# Side-chain recognition between a minibinder and AriR

AriR is a two-component-system connector protein from Enterobacteriaceae. The sequence used here, which may represent one domain of it, was paired with a 94-residue minibinder.

Target sequence: MQTQPIIASLSDKTLENFFSRSGEAMAEEAKLLGDVAQEMLAVGMPLTNKNLIICLIKSLDCAEGVVQADIIRKTLEIVVSHTSDDF

Starting binder: SARELMRRAEELAERLERFLEENEGSGVIDEPSLHELMEVLEAMASNKDLSDYANLFKLFIMFIEEAMRERKSRRLKNILYLIEFLIEKIKRRQ

This is the structural model for those sequences.
């Protein structure tokens, strides 16, 4: 499995670097982040870490089951860990 | 101090999560404790030793205000978890 191409379009290259190094270990999280980013583009939302966090929190509200919630939660942890004062 | 603010925020977040679990289904929210947590987050956002995270603290304040206004208990629990996670991340870097 590969990192989603749209992750490379994010303004924050630290996320792209993280997923490139993680390989298949974080494949579901990378796919989720890519899916969220594509949905953001479709509605004209800027691809920023702030907006990613907003969207992921809303997805977690609606998660169906423990496995999906865990994937969303880990994706949130990754984005938060790579977010700094440079929004 | 940054360490004291982080400890207080962790304590409040843990207490608020427990309160939300105990009151699951009733919709009761401990607004006074949430306001206190927001005050601590504001102090953290202004602390020079935590300046790298100031905008993230401000974002969490906005999330709490919105979730409290909409009475979204599940969203509040998720926000509280992320605050605890962020604090733990900061402590590892220090």
């Amino acid at each position: 499995m590969q990192t989603q191409p749209i992750i490379a379009s994010l303004s924050d290259k630290t996320l792209e670097n993280f997923f490139s190094r993680s390989g298949e270990a974080m494949a579901e999280e990378a796919k989720l982040l890519g899916d969220v980013a594509q949905e953001m583009l479709a509605v004209g939302m800027p691809l920023t870490n702030k907006n990613l966090i907003i969207c992921l929190i809303k997805s977690l509200d609606c998660a169906e089951g423990v496995v999906q919630a865990d994937i969303i939660r880990k994706t949130l942890e990754i984005v938060v860990s790579h977010t700094s004062d440079d929004f | 101090s940054a360490r004291e603010l982080m400890r207080r925020a962790e304590e409040l977040a843990e207490r608020l999560e427990r309160f939300l679990e105990e009151n699951e289904g009733s919709g009761v929210i401990d607004e006074p404790s949430l306001h206190e947590l927001m005050e601590v987050l504001e102090a953290m956002a202004s602390n020079k030793d935590l300046s790298d995270y100031a905008n993230l603290f401000k974002l969490f304040i906005m999330f709490i205000e919105e979730a409290m206004r909409e009475r979204k208990s599940r969203r509040l629990k998720n926000i509280l978890y992320l605050i605890e996670f962020l604090i733990e991340k900061i402590k590892r870097r220090q």

The site on AriR comprised a helical stretch from Lys50 to Asp61, another from Arg73 to Ser81, and a loop running on to Phe87. It mixed hydrophobic residues, including Ile53, Ile54, Ile57, Leu60, Leu76 and Val80, with charged ones. The binder faced it with its third and fourth helices.

All structures and changes in binding described here were computed, and none was measured. Each variant carried one substitution in the binder and was compared with the working design, the best obtained up to that point.

## 1. p.Asp52Glu

With p.Asp52Glu, the modelled interaction was essentially unchanged. Asp52, in a binder loop, had only grazed the target's Ser84. Glu52 formed a backbone-to-backbone hydrogen bond with the target's Asp85, while the binder's Lys89 lost its hydrogen bond to the backbone of target Ser81. Neither bond involved the longer acidic side chain, and the substitution was not kept.

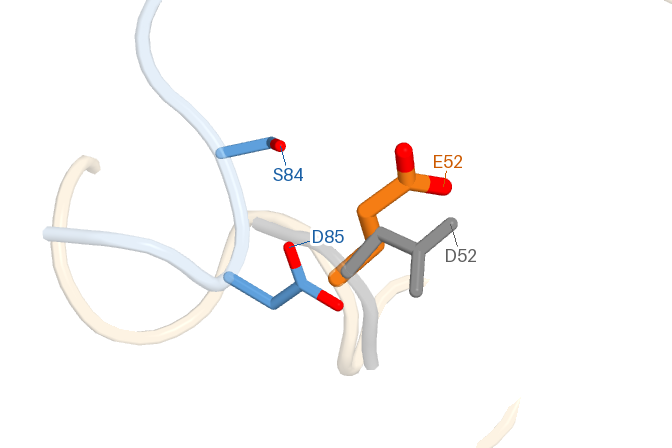
p.Asp52Glu beside target Ser84 and Asp85, with the old side chain in gray, the new one in orange and target residues in blue. Only one of the repeated predictions is pictured each time, with dashes for its possible hydrogen bonds; a bond that most other predictions lack is treated as absent in the text.

## 2. p.Tyr81Val

The substitution p.Tyr81Val weakened the modelled interaction. Tyr81, on the binder's fourth helix, had rested against target Arg73 and Glu77 and hydrogen-bonded to the latter. Valine, probably too short to reach them, made no consistent contact with the target. Tyrosine was retained.

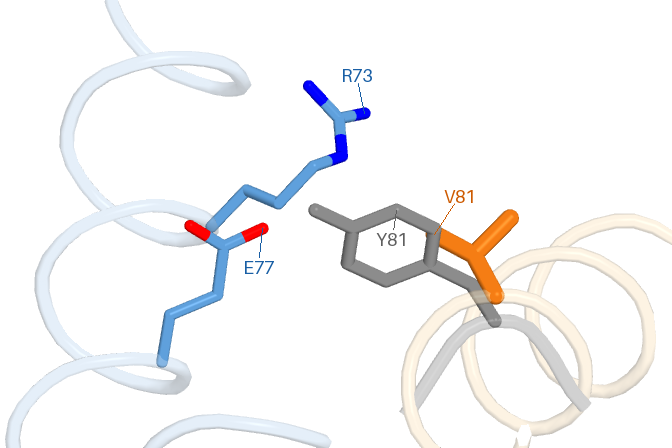
p.Tyr81Val with target Arg73 and Glu77.

## 3. p.Asn55Met

The strength of the modelled interaction stayed about level with p.Asn55Met. On the binder's third helix, Asn55 had lain against target Phe87, whereas methionine only brushed target Lys50 and Thr83. The hydrogen bond from binder Lys89 also disappeared. The greasier side chain found no firm seat, and it was not adopted.

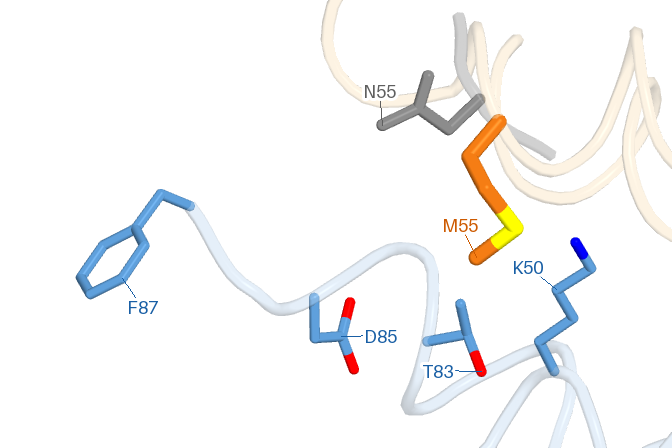
p.Asn55Met among target Lys50, Thr83, Asp85 and Phe87.

## 4. p.Tyr81Asn

After p.Tyr81Asn, the modelled interaction was weaker. Asparagine can form hydrogen bonds, yet it kept none of tyrosine's contacts with target Arg73 and Glu77. Binder Leu82 gained contact with target Val80, which did not make up the loss. Polarity without reach appeared insufficient, and tyrosine stayed.

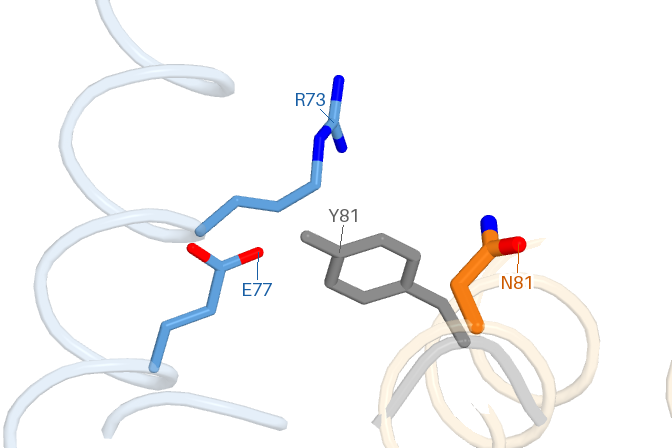
p.Tyr81Asn with target Arg73 and Glu77.

## 5. p.Tyr81Glu

The variant p.Tyr81Glu had a weaker modelled interaction. The binder took up a different pose, in which Glu81 formed a salt bridge with target Lys50 in place of the tyrosine's contacts with Arg73 and Glu77. In the original pose, the new carboxylate might have been repelled by target Glu77. The variant was set aside.

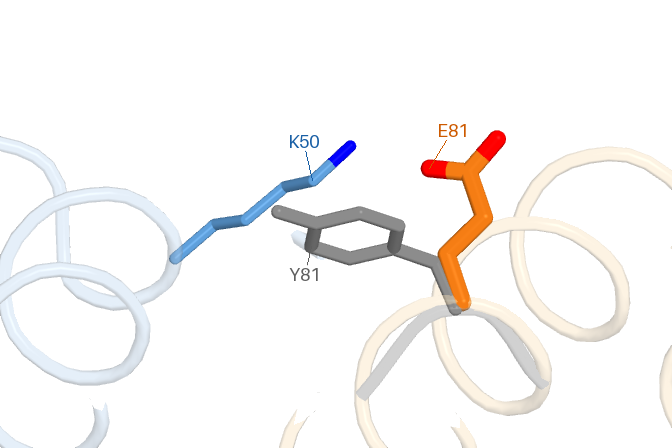
p.Tyr81Glu with target Lys50, the old binder laid onto the new pose.

## 6. p.Phe85Met

Introducing p.Phe85Met made the modelled interaction weaker. Phe85, on the binder's fourth helix, had covered target Glu77, Val80 and Ser81. Methionine kept the first two but lost Ser81, as did the hydrogen bond from binder Lys89. A broad ring seemed to cover this surface better than a slender chain, and phenylalanine remained.

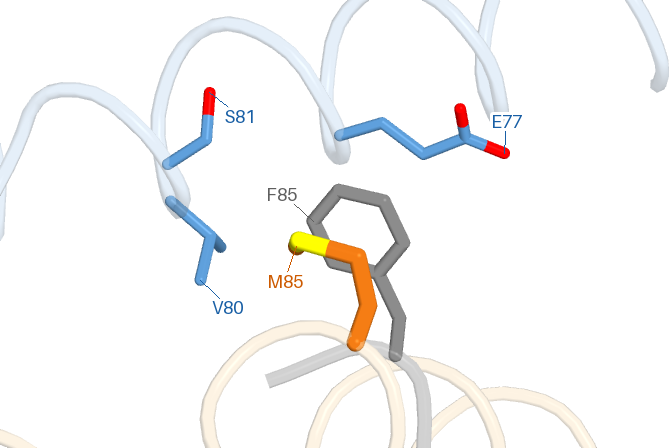
p.Phe85Met against target Glu77, Val80 and Ser81.

## 7. p.Leu82Trp

The modelled interaction became much weaker with p.Leu82Trp. Leu82, on the binder's fourth helix, had fitted against target Ile57 and Leu76, spanning the two helical stretches. With tryptophan, the binder could not be placed reliably, so the new contacts were unknown. The indole may have been too bulky for this space, and it was rejected.

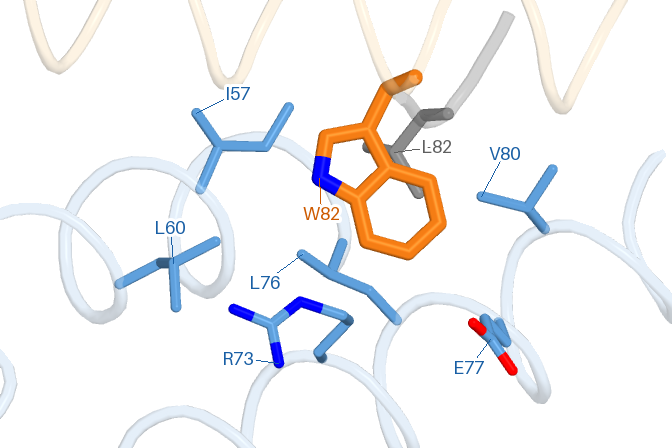
p.Leu82Trp near target Ile57, Leu60, Leu76 and Val80.

## 8. p.Tyr81Leu

With p.Tyr81Leu, the modelled interaction weakened sharply. Leucine had no lasting contact with the target, leaving Arg73 and Glu77 without their tyrosine partner, and binder Lys89 lost its hydrogen bond. Hydrophobicity alone seemed no replacement for the ring, although the contacts did not explain why leucine fared worse than valine. Tyrosine was kept.

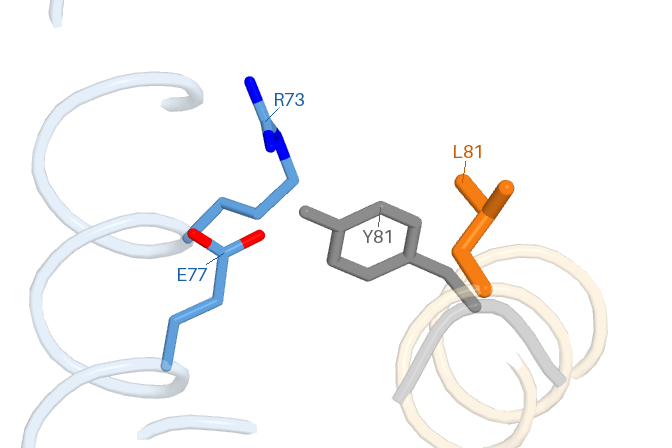
p.Tyr81Leu with target Arg73 and Glu77.

## 9. p.Leu86Asn

A much weaker modelled interaction followed p.Leu86Asn. Leu86, on the binder's fourth helix, had made a hydrophobic contact with target Val80, and the asparagine variant yielded no dependable pose. A polar amide is a poor partner for valine and might also have unsettled the binder's helix. Leucine stayed.

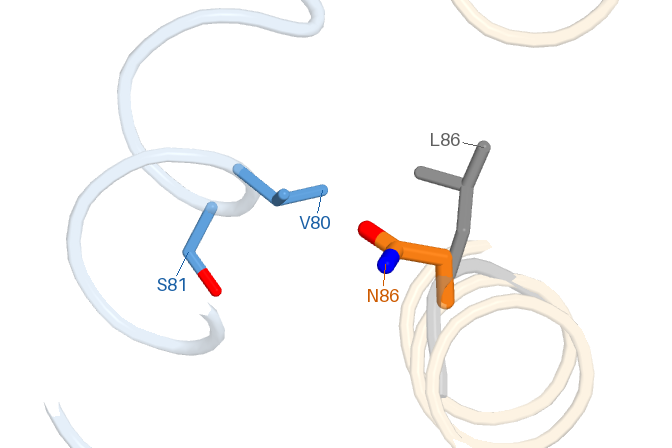
p.Leu86Asn near target Val80 and Ser81.

## 10. p.Leu82His

The substitution p.Leu82His greatly weakened the modelled interaction. As with tryptophan, leucine's contacts with target Ile57 and Leu76 gave way to an uncertain pose. Histidine is much smaller than tryptophan, so bulk alone was an unlikely explanation for both results. The site appeared to prefer an aliphatic chain to a flat, nitrogen-containing ring, and leucine was retained.

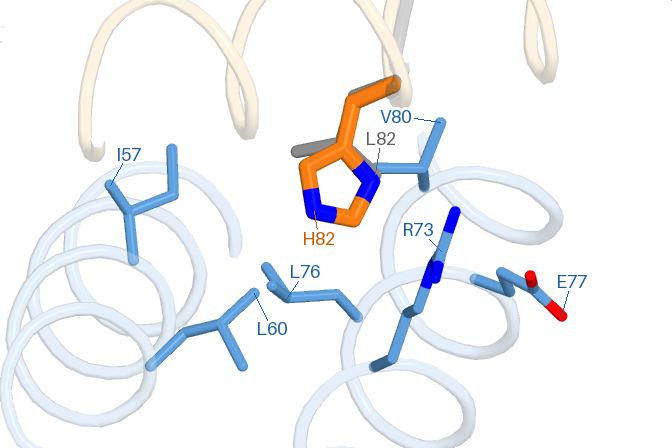
p.Leu82His, laid onto the earlier design's pose, near target Ile57, Leu60, Leu76 and Val80.

## 11. p.Phe63Met

With p.Phe63Met, the modelled interaction grew stronger. Phe63, on the binder's third helix, had pressed against target Ile53, Ile54 and Ile57, which methionine touched only lightly. The gains lay on the fourth helix: binder Arg75 reached target Lys58, and binder Asn78 and Ile79 both met target Ile57.

The slimmer, more flexible side chain may have let that helix settle against the target. Binder Lys89 again lost its hydrogen bond, which therefore seemed dispensable. This variant became the working design.

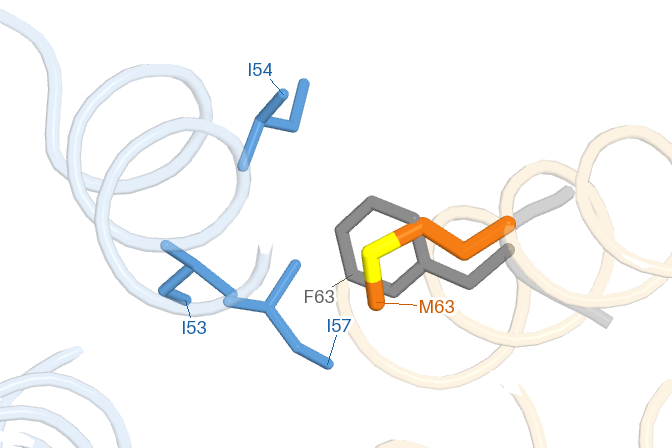
p.Phe63Met facing target Ile53, Ile54 and Ile57.

## 12. p.Tyr81Trp

Adding p.Tyr81Trp strengthened the modelled interaction. Tryptophan gave up tyrosine's hydrogen bond to target Glu77, but still lay against Arg73 and Glu77 and extended to target Leu60 and Leu76. Binder Leu82 also gained contact with target Val80.

Together with the losses for valine, asparagine, glutamate and leucine, this suggested that a broad aromatic surface mattered more here than the hydrogen bond. The working design now carried both Met63 and Trp81.

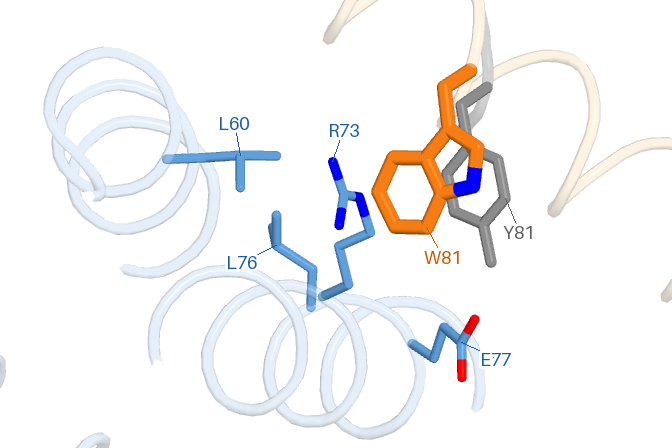
p.Tyr81Trp among target Leu60, Arg73, Leu76 and Glu77.

## 13. p.Leu59Asp

The variant p.Leu59Asp showed a far weaker modelled interaction. In the working design, Leu59 on the third helix touched target Lys50, Ile53, Ile54 and Phe87. Aspartate kept only Lys50, with which it formed a salt bridge, and binder Asn55 also lost target Phe87. The ion pair apparently could not repay the lost hydrophobic contact, despite small gains elsewhere, so leucine remained.

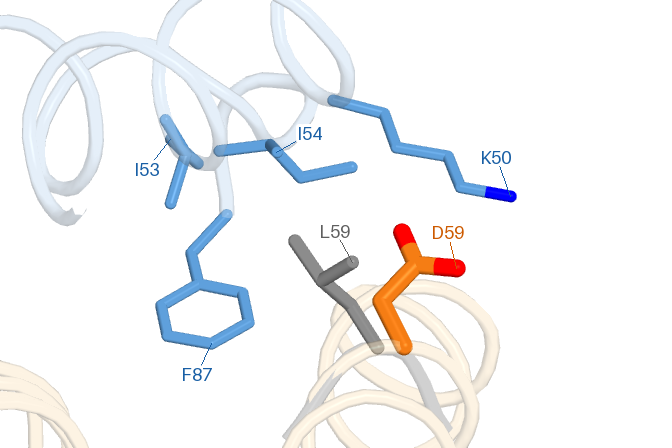
p.Leu59Asp among target Lys50, Ile53, Ile54 and Phe87.

## 14. p.Asn78Pro

The modelled interaction was greatly weakened by p.Asn78Pro. Asn78, on the binder's fourth helix, had touched target Ile57 and Leu60 and hydrogen-bonded to Asp61. Proline kept the packing but not the bond. Binder Arg75, Ile79 and Trp81 each lost a contact, while Met62 and Met63 gained some. Lacking a backbone amide hydrogen, proline probably distorted the helix as well. It was not kept.

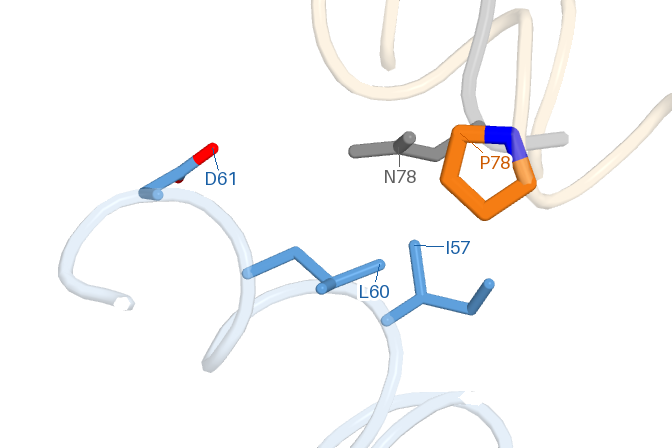
p.Asn78Pro with target Ile57, Leu60 and Asp61.

## 15. p.Asn55Arg

After p.Asn55Arg, the modelled interaction was much weaker. Asn55 by now hydrogen-bonded to the backbone of target Asp85 and touched Phe87. Arginine preserved both contacts and added packing against Asp85, while binder Ile79 lost target Ile57. These modest changes did not account for so large a decline. Asparagine stayed.

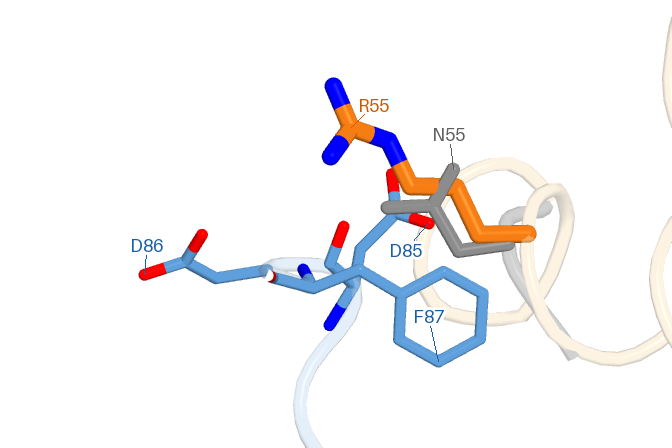
p.Asn55Arg beside target Asp85, Asp86 and Phe87.

## 16. p.Leu59His

Introducing p.Leu59His left the modelled interaction far weaker. Histidine touched target Lys50 and Ile54 and hydrogen-bonded to the Lys50 backbone, but lost leucine's contacts with Ile53 and Phe87. Binder Leu82 regained target Ile57, whereas Asn78 and Ile79 lost it and Arg75 lost target Lys58. As with aspartate, a polar bond seemed a poor exchange for hydrophobic coverage, and leucine was kept.

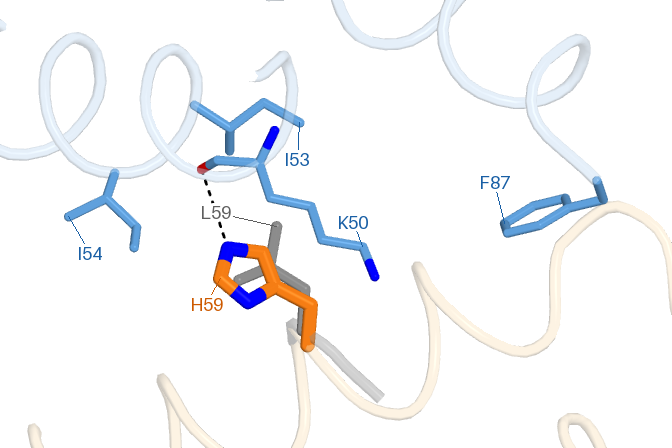
p.Leu59His among target Lys50, Ile53, Ile54 and Phe87.

## 17. p.Ile79Phe

With p.Ile79Phe, the modelled interaction lost much of its strength. Both residues, on the binder's fourth helix, lay against target Ile57. Binder Asn78 lost its contact with that isoleucine, while Met63 gained contact with it and with target Ile54. The ring may have crowded its neighbours, though the contacts left the size of the loss unexplained. Isoleucine remained.

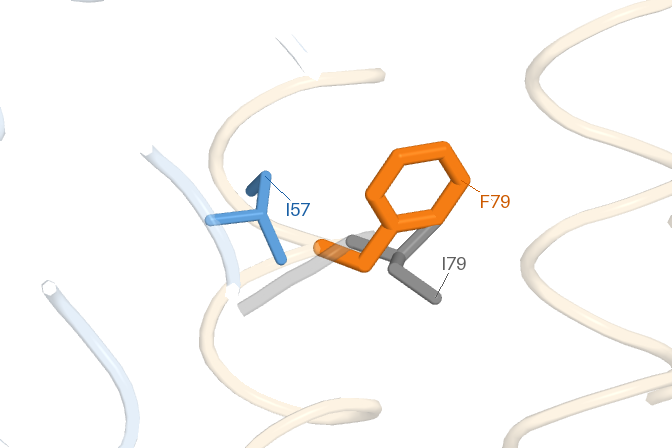
p.Ile79Phe against target Ile57.

## 18. p.Asn78Tyr

The substitution p.Asn78Tyr gave a weaker modelled interaction. Tyrosine kept target Leu60 and reached Ala69 and Arg73, but gave up Ile57 and the hydrogen bond to Asp61. Binder Arg74 and Arg75 also lost contacts with Asp61, and Ile79 with Ile57, despite gains by Met62 and Met63. Since proline had also broken the bond to Asp61, that link probably mattered. Asparagine was retained.

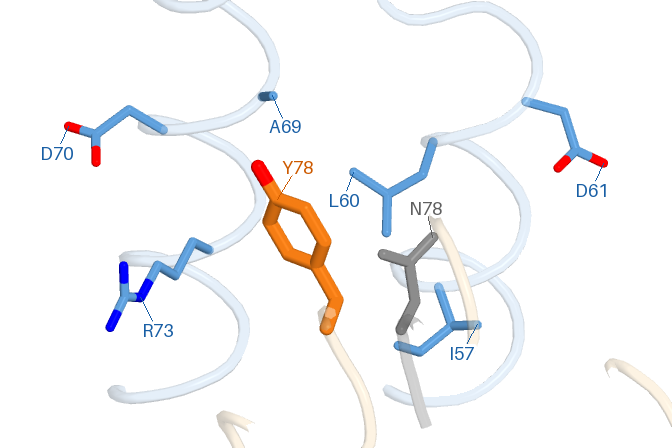
p.Asn78Tyr among target Ile57, Leu60, Asp61, Ala69 and Arg73.

## The resulting design

The best design was variant 12, carrying p.Phe63Met and p.Tyr81Trp. Its modelled interaction was far stronger than that of the starting binder, and its interface was predicted with confidence.

Final binder: SARELMRRAEELAERLERFLEENEGSGVIDEPSLHELMEVLEAMASNKDLSDYANLFKLFIMMIEEAMRERKSRRLKNILWLIEFLIEKIKRRQ

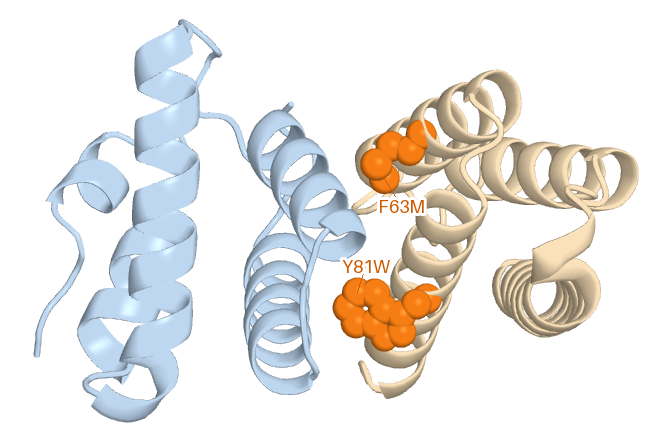
The final complex, with the target in pale blue, the binder in pale orange and the side chains that differ from the start as orange spheres.

## What AriR asked of a binder

The predictions favored a hydrophobic interface carried by the binder's third and fourth helices. Leucine suited position 59, against target Lys50, Ile53, Ile54 and Phe87, and positions 82 and 86, against the Leu76 and Val80 patch. Around target Ile57, methionine at 63 and isoleucine at 79 each did better than phenylalanine. Aromatic rings were preferred at 85, over target Glu77 and Val80, and at 81, where tryptophan spanned target Leu60, Arg73, Leu76 and Glu77.

The main polar anchor was target Asp61, held by binder Asn78, Arg74 and Arg75, although the two arginines were never varied. Binder Asn55 and the unvaried Leu56 met the target's terminal loop.

The predictions disfavored polar replacements for the three tested leucines, tryptophan at 82, non-aromatic residues at 81, proline or tyrosine at 78, and arginine at 55. A new salt bridge or hydrogen bond did not compensate for lost hydrophobic packing.